Editing a nanobody against ribosomal protein eS17

The target was small ribosomal subunit protein eS17 from Sulfolobaceae.

Target sequence: MGNIYTRDIKRIGQQIYELYKDQITTDYEKNKELVKQVVDVYSKKVRNRIAGYITRKAKQASRPVEVTEQQEELEE

Starting nanobody, numbered sequentially rather than by an antibody scheme: QLQLVESGGGLVQAGGSMRLSCAASGTGGIIVWGWHRQAPGKQRELVAKILRGRTKYDDSVKGRFTISRDNTKNTVYLQMNSLKVEDTAVYYCAADVLQPGGGTYWGQGTQVTVSS

Predicted starting complex, target first:
């Protein structure tokens, strides 16, 4: 459950981040609305997790000195 | 579970066109569709992907290939124009969903052969 969803959240989140990069912000609530429009077929909880991942990536991209463990979870 | 069925491959002369189709059955909720290809002796590589109306293409196919989808048929297409011998490969449909134990589903592949 958590491990499976975490890897899937990261995979889907990365796809949205790359393809919708021009609409992604550092504001979680705005990213949550974007994710709802893009992946409306999943539960609210799953969508919120995707938005969280996307927001963390956007903050890392705007703050190059920030180093976090969200950078990479081991999947292989 | 999700099953992907590719169609449309075959033999075509260089400069020609071909359209690949991939239909999904089983579950809804596909987030990203993709086409990948594997040429002899090479690794499988992304050709194109689509998420709703956003697309990304490998540089080698930009301007020649177009990915599109039909949500009413749960189907993705790859229109291939101005084909080159180097486009010869097995083409695989891919679909990303959120499921326990899953992530990316693949079709069995369809051979595209471009002759000069």
């Amino acid at each position: 459950m958590g491990n499976i969803y975490t890897r899937d959240i990261k995979r889907i989140g990365q796809q949205i981040y790359e393809l919708y990069k021009d609409q992604i912000t550092t504001d979680y609530e705005k990213n949550k609305e974007l994710v709802k429009q893009v992946v409306d077929v999943y539960s609210k909880k799953v969508r919120n997790r995707i938005a969280g991942y996307i927001t963390r990536k956007a903050k890392q991209a705007s703050r190059p000195v920030e180093v976090t463990e969200q950078q990479e979870e081991l999947e292989e | 579970q999700l099953q992907l069925v590719e169609s449309g491959g075959g033999l075509v002369q260089a400069g020609g066109s071909m359209r690949l189709s991939c239909a999904a059955s089983g579950t809804g909720g596909i987030i990203v569709w993709g086409w990948h290809r594997q040429a002899p002796g090479k690794q499988r590589e992304l050709v194109a992907k689509i998420l709703r109306g956003r697309t990304k293409y490998d540089d080698s196919v930009k301007g020649r290939f177009t990915i599109s989808r039909d949500n009413t048929k749960n189907t993705v297409y790859l229109q291939m124009n101005s084909l080159k011998v180097e486009d010869t490969a097995v083409y695989y449909c891919a679909a990303d969903v959120l499921q326990p134990g899953g992530g990316t589903y693949w079709g069995q592949g369809t051979q595209v052969t471009v002759s000069s």

All structures and binding effects described here, however plausible, were computed rather than measured.

1. Following p.Arg54Glu and p.Asp96Gly, the nanobody was predicted to bind far less tightly than the starting design, which remained the incumbent. In CDR2, Arg54 had formed a salt bridge with target Asp22, rested against Leu19 and Tyr20, and hydrogen-bonded to the Leu19 backbone. In CDR3, Asp96 had hydrogen-bonded to target Gln15. The variant could not be placed reliably. Glutamate may have repelled Asp22, and glycine offered no side chain to Gln15, so either edit could have been responsible.

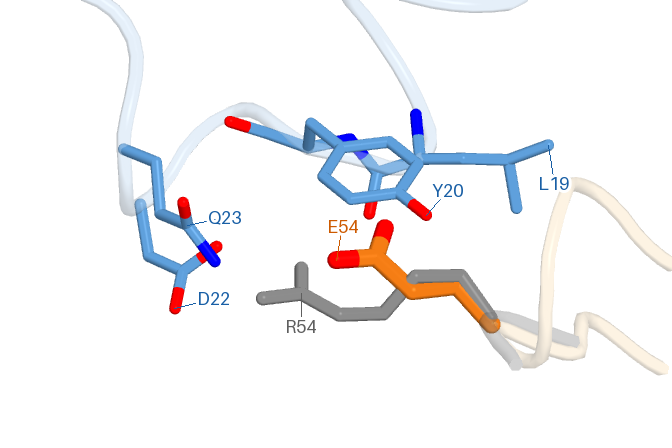
The p.Arg54Glu edit on the earlier pose, with the old side chain gray, the new one orange, and target Leu19, Tyr20 and Asp22 blue. Only one of the repeated predictions is pictured each time, with dashes for its possible hydrogen bonds; the text follows the consensus of the predictions, so the two can differ.

2. When it came to p.Val32Gly, p.Gly102Leu and p.Gly103Thr, predicted binding got much worse. Val32 in CDR1 had leaned on target Gln15, while the two CDR3 glycines had only grazed target Arg11 and, for Gly102, Asp8. No convincing complex emerged. Removing the valine may have left a gap, or the added side chains may have hindered a loop shape that needed glycine's flexibility.

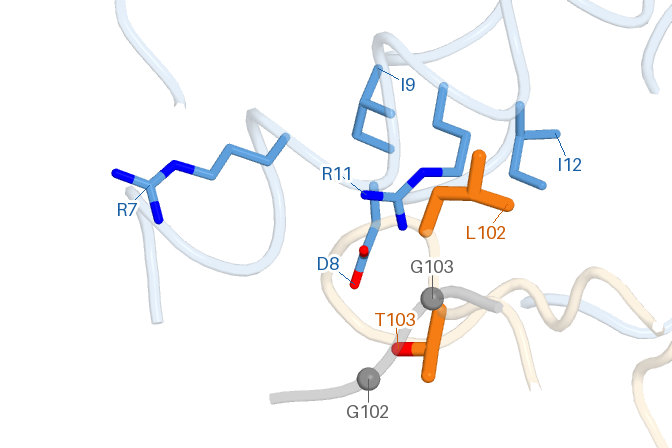
The p.Gly102Leu and p.Gly103Thr edits on the earlier pose, near target Asp8, Arg11 and Ile12.

3. For p.Val97Tyr, the computed consequence was that binding held about level, and the incumbent stayed. Val97 had brushed target Ile12 and Tyr42, whereas the tyrosine found no lasting partner. Binder Arg52 shifted its hydrogen bond from the backbone of target Gln37 to that of Val38, while binder Asp96 lost its bond to Gln15 and Pro100 its packing against Ile4. The contacts did not explain why these losses cost so little.

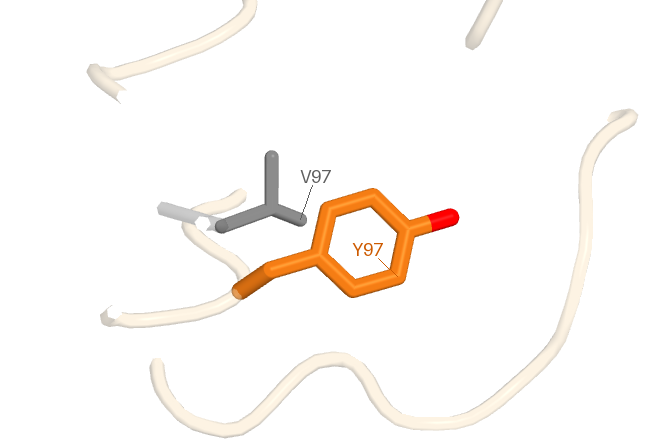
The p.Val97Tyr edit, with the old binder laid onto the new pose and no target residue near enough to draw.

4. After p.Lys49Tyr, p.Leu51Trp and p.Thr55Leu, the binder was expected to hold the target far more weakly. Lys49 had hydrogen-bonded to target Gln15, paired with Glu18 and lain against Leu19. Leu51 had nestled among target Gln15, Ile16, Leu19 and Val38, while Thr55 had scarcely reached Leu19. With no dependable new structure, the explanation was an inference: tyrosine removed a useful positive charge, and tryptophan was perhaps too bulky for the leucine's space.

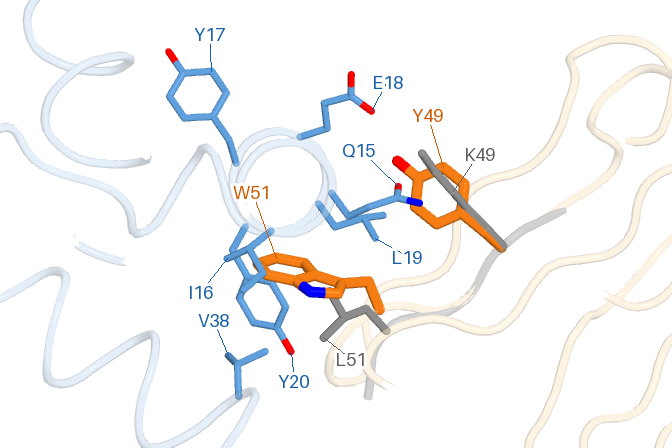
The p.Leu51Trp and p.Lys49Tyr edits on the earlier pose, among target Gln15, Ile16, Glu18, Leu19 and Val38.

5. As for p.Ile31Val and p.Leu98Ser, modelled binding got better, and this variant became the incumbent. In CDR1, Ile31 had contacted target Val39 and Tyr42, whereas Val31 met Ile12. Leu98 had lain against target Asp8, Ile12 and Tyr42, with a backbone hydrogen bond to Tyr42; Ser98 kept only the Tyr42 packing. Binder Gly101 gained a backbone hydrogen bond to target Asp8, and Pro100 left target Ile4. Smaller side chains may have let the loops settle differently, although neither edit was tested alone.

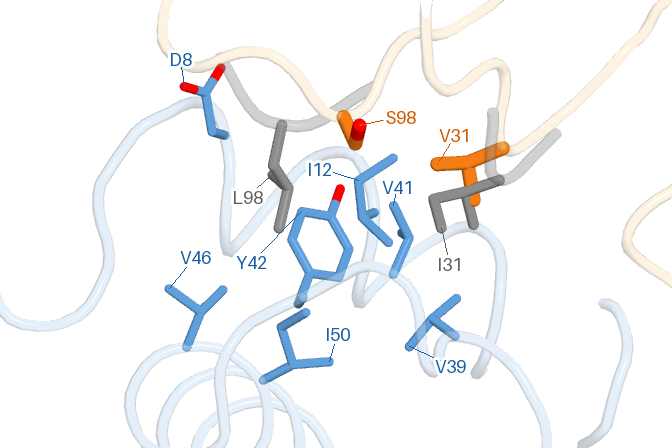
The p.Leu98Ser and p.Ile31Val edits with target Asp8, Ile12, Val39 and Tyr42.

6. The predicted consequence of p.Arg54Trp and p.Gln99Arg was that binding worsened sharply. Gln99 had made only glancing contact with target Asp8, whereas Arg54 had engaged Leu19, Tyr20 and Asp22. The variant's position on the target was uncertain. Tryptophan offered a broad surface but no charge for Asp22, which made it the likelier, though unproven, cause.

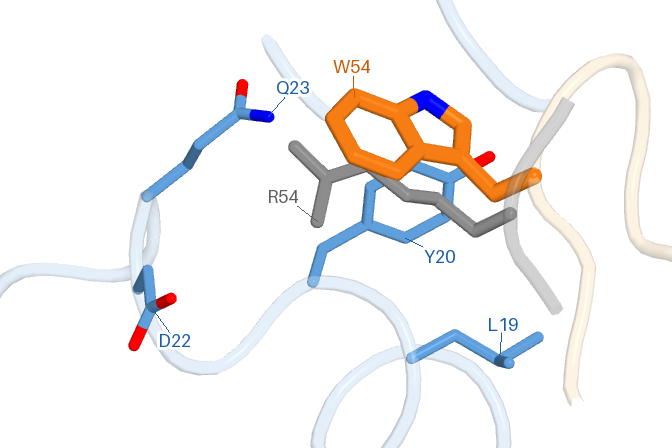
The p.Arg54Trp edit beside target Leu19, Tyr20, Asp22 and Gln23.

7. Following p.Val32Thr, p.Leu51Ile and p.Arg54Gly, the nanobody was predicted to bind much less tightly. No trustworthy arrangement was found. Threonine added a hydroxyl where valine had met target Gln15, isoleucine moved the branch point of a side chain fitted against target Ile16, Leu19 and Val38, and glycine removed everything the arginine side chain had supplied. That last change was chemically the most drastic, but the subtler two could also have mattered.

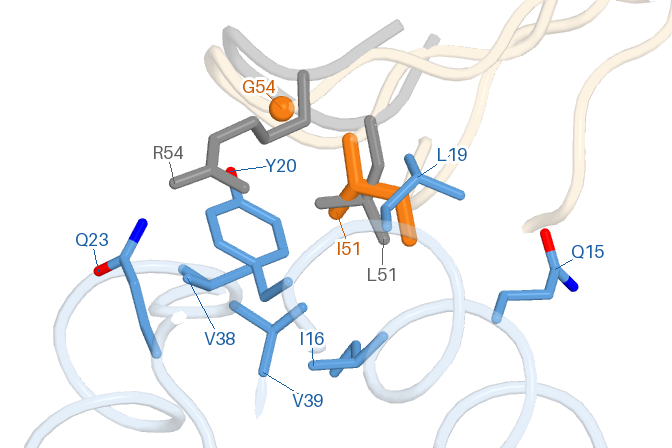
The p.Leu51Ile and p.Arg54Gly edits with target Gln15, Ile16, Leu19, Tyr20 and Val38.

8. When it came to p.Arg52Val, computed binding got far worse. This CDR2 arginine had rested on target Val38 and hydrogen-bonded to the backbone of Gln37. Valine preserved the Val38 contact and added nothing. Its short, nonpolar side chain probably lacked the reach to replace the lost bond with another interaction.

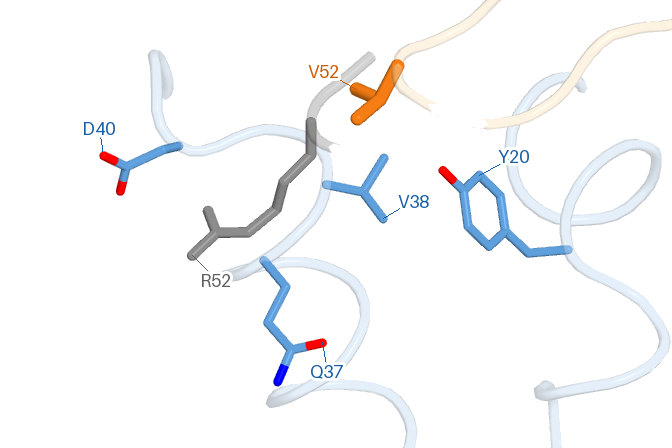
The p.Arg52Val edit near target Tyr20, Gln37, Val38 and Asp40.

9. For p.Leu51Tyr, p.Arg54Ser and p.Val97Ile, the modelled result was a large loss of binding. In the incumbent, Val97 had hydrogen-bonded to target Arg11 through its backbone, which isoleucine could in principle also do. The new complex was too uncertain to read, but suspicion fell on CDR2: tyrosine may have crowded the patch around target Ile16 and Leu19, and serine could not form the salt bridge to Asp22.

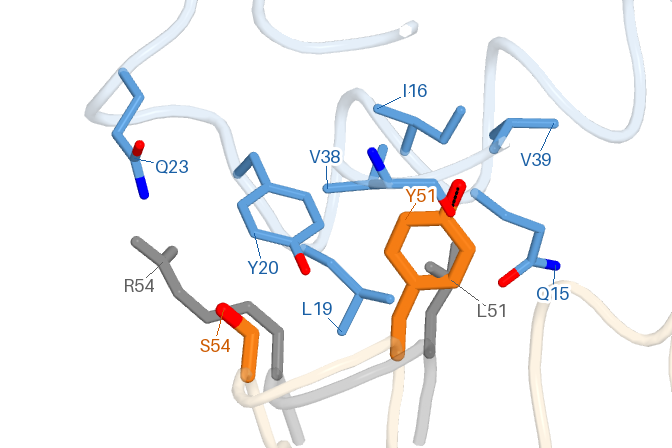
The p.Leu51Tyr and p.Arg54Ser edits among target Gln15, Ile16, Leu19, Tyr20 and Val38.

10. After p.Arg52His, the binder was expected to bind more tightly, and it became the incumbent. Histidine gave up the arginine's bond to the target Gln37 backbone but lay against both Tyr20 and Val38. Elsewhere, binder Gly53 gained a backbone hydrogen bond to target Tyr20, Val31 reached target Tyr42, and Lys56 met target Glu18, while Lys49 came away from target Leu19. The Gln37 bond thus appeared dispensable if something replaced it, and a flat ring seemed to suit Tyr20 as valine had not.

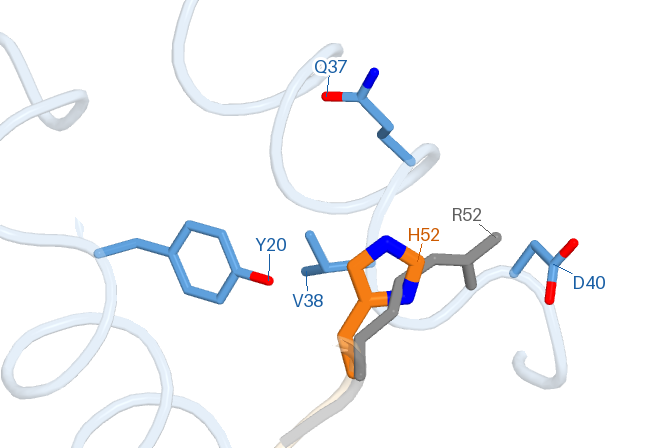
The p.Arg52His edit near target Tyr20, Gln37, Val38 and Asp40.

11. With p.Pro100Thr, predicted binding stayed about where it was, and the edit was not kept. Pro100 had skimmed target Asp8, and threonine made similarly faint contact with Ile4, Tyr5 and Asp8. This CDR3 position apparently sat at the rim of the interface, where proline's rigidity was not essential.

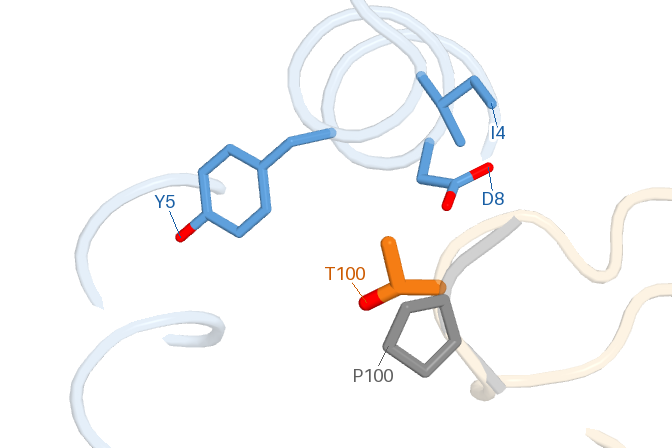
The p.Pro100Thr edit with target Ile4, Tyr5 and Asp8.

12. The computed effect of p.Arg54Val and p.Gly101Phe was that binding worsened greatly. Val54 still lay against target Leu19 and Tyr20 but lacked the Asp22 salt bridge and the bond to the Leu19 backbone. Phe101 lost glycine's backbone bond to target Asp8 and made no stable contact. Binder Lys49 regained target Leu19 and Leu51 added a backbone bond to target Tyr20, while Lys56 left target Glu18. Nonpolar contact alone seemed insufficient at position 54, although the CDR3 edit may have shared the blame.

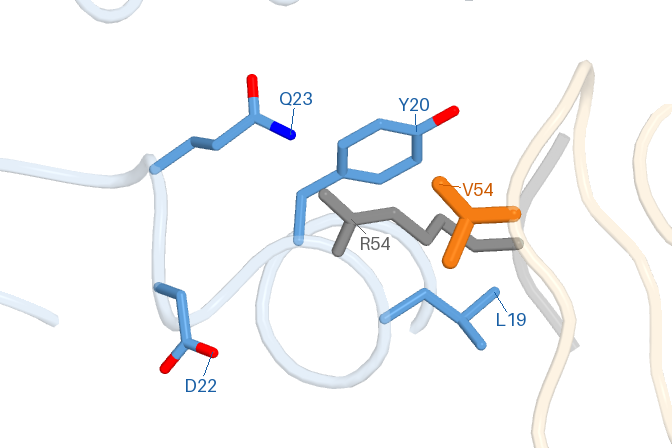
The p.Arg54Val edit beside target Leu19, Tyr20, Asp22 and Gln23.

13. Following p.Gln99Thr, the nanobody was predicted to bind about as tightly as the incumbent, which was retained. Both glutamine and threonine hardly reached target Asp8. Binder Thr104 gained a hydrogen bond to target Arg11 without evident benefit, perhaps because such a bond can merely replace one made with water.

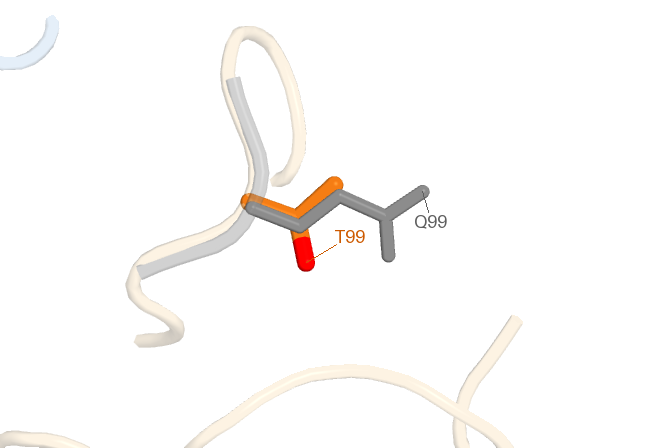
The p.Gln99Thr edit, with no target residue near enough to draw.

14. As for p.Gly53Ser, p.Gln99Thr and p.Pro100Arg, modelled binding got better, and all three passed into the incumbent. Ser53 kept glycine's backbone hydrogen bond to target Tyr20 and added one through its hydroxyl. Thr99 and Arg100, like their predecessors, only brushed target Asp8. Since p.Gln99Thr alone had changed little, serine was the most plausible contributor, but its effect was not separated from that of the arginine.

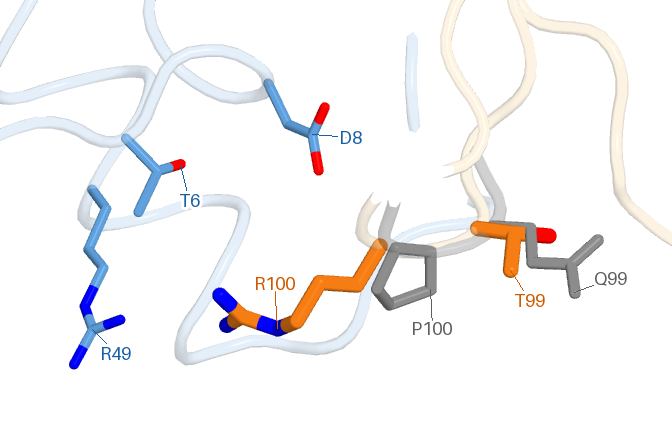
The p.Pro100Arg and p.Gln99Thr edits with target Thr6, Asp8 and Arg49.

15. For p.Arg54Ile and p.Thr55Tyr, the predicted consequence was a steep fall in binding. The variant had no well-defined seat on the target. Isoleucine could not reproduce arginine's polar links to target Asp22 and the Leu19 backbone, and tyrosine may have added awkward bulk where Thr55 had lightly touched Leu19.

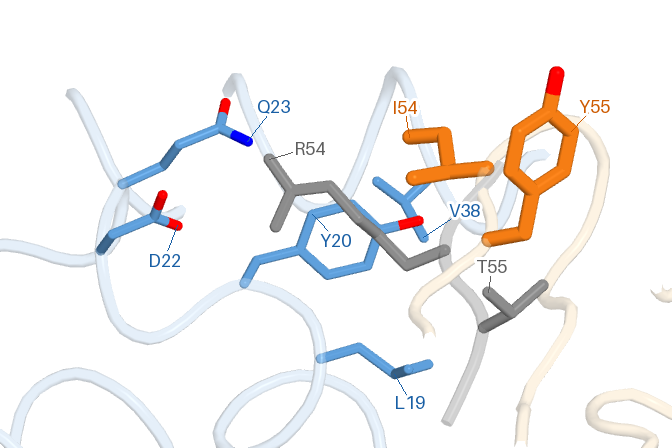
The p.Arg54Ile and p.Thr55Tyr edits near target Leu19, Tyr20, Asp22 and Val38.

16. After p.Lys49Trp, p.Leu51Val and p.Arg54Tyr, the binder was expected to bind far less tightly than the incumbent. No reliable new contacts could be assigned. The aromatic replacements removed the charges through which Lys49 and Arg54 had paired with target Glu18 and Asp22, and valine may have underfilled the space beside target Ile16, Leu19 and Val38. Their separate costs remained unknown.

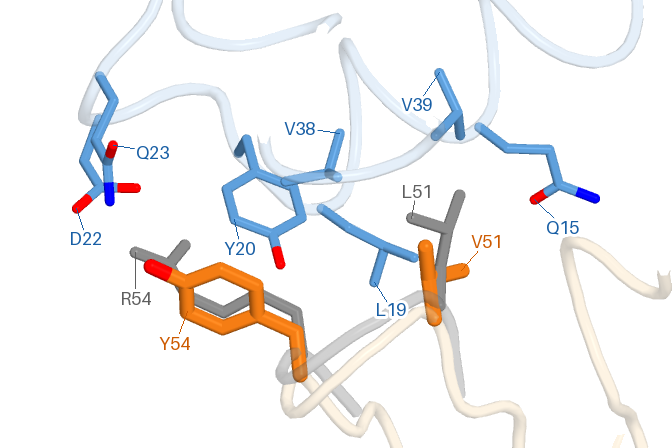
The p.Arg54Tyr and p.Leu51Val edits on the earlier pose, with target Gln15, Leu19, Tyr20, Asp22 and Val38.

The best design overall was variant 14, which carried p.Ile31Val, p.Arg52His, p.Gly53Ser, p.Leu98Ser, p.Gln99Thr and p.Pro100Arg. It was predicted to bind far better than the start, with moderate confidence in its modelled interface.

Final sequence: QLQLVESGGGLVQAGGSMRLSCAASGTGGIVVWGWHRQAPGKQRELVAKILHSRTKYDDSVKGRFTISRDNTKNTVYLQMNSLKVEDTAVYYCAADVSTRGGGTYWGQGTQVTVSS

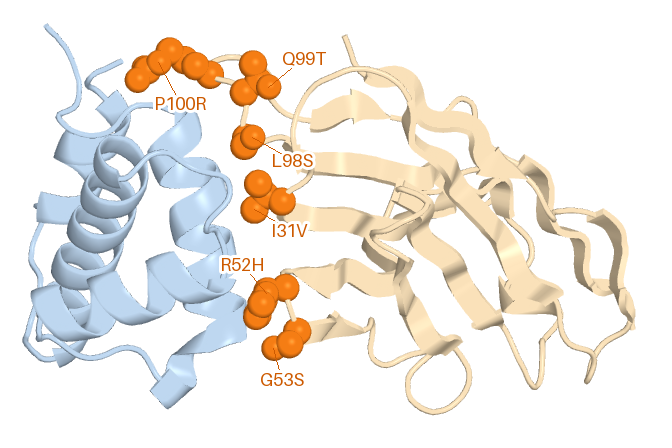
The whole final complex, with the target pale blue, the binder pale orange, and side chains that differ from the start as orange spheres.

The predictions favored a binder whose CDR2 matched both the charges and the nonpolar surface of the target's helices. Binder Lys49 and Lys56 paired with target Glu18, and Arg54 with Asp22, while Leu51 supplied a medium-sized aliphatic side chain against target Ile16, Leu19 and Val38. Beside target Tyr20, the preference was for a histidine ring at binder position 52 and probably a small hydroxyl at 53.

In the other loops, the predictions favored the smaller pair Val31 and Ser98 near target Tyr42. Binder Val32 and Asp96 met target Gln15, Asp96 also paired with target Arg11, and the backbones of Val97 and Gly101 bonded to target Arg11 and Asp8, respectively. Binder positions 99 and 100 tolerated change.

The predictions disfavored valine at binder position 52 and every variant that replaced Arg54, Leu51, Lys49, Val32 or the glycines at 101 to 103. Those residues were only ever changed alongside others, so their individual importance remained an inference. The most consistent warning was against giving up the long, positive side chain at 54 or reshaping the leucine at 51.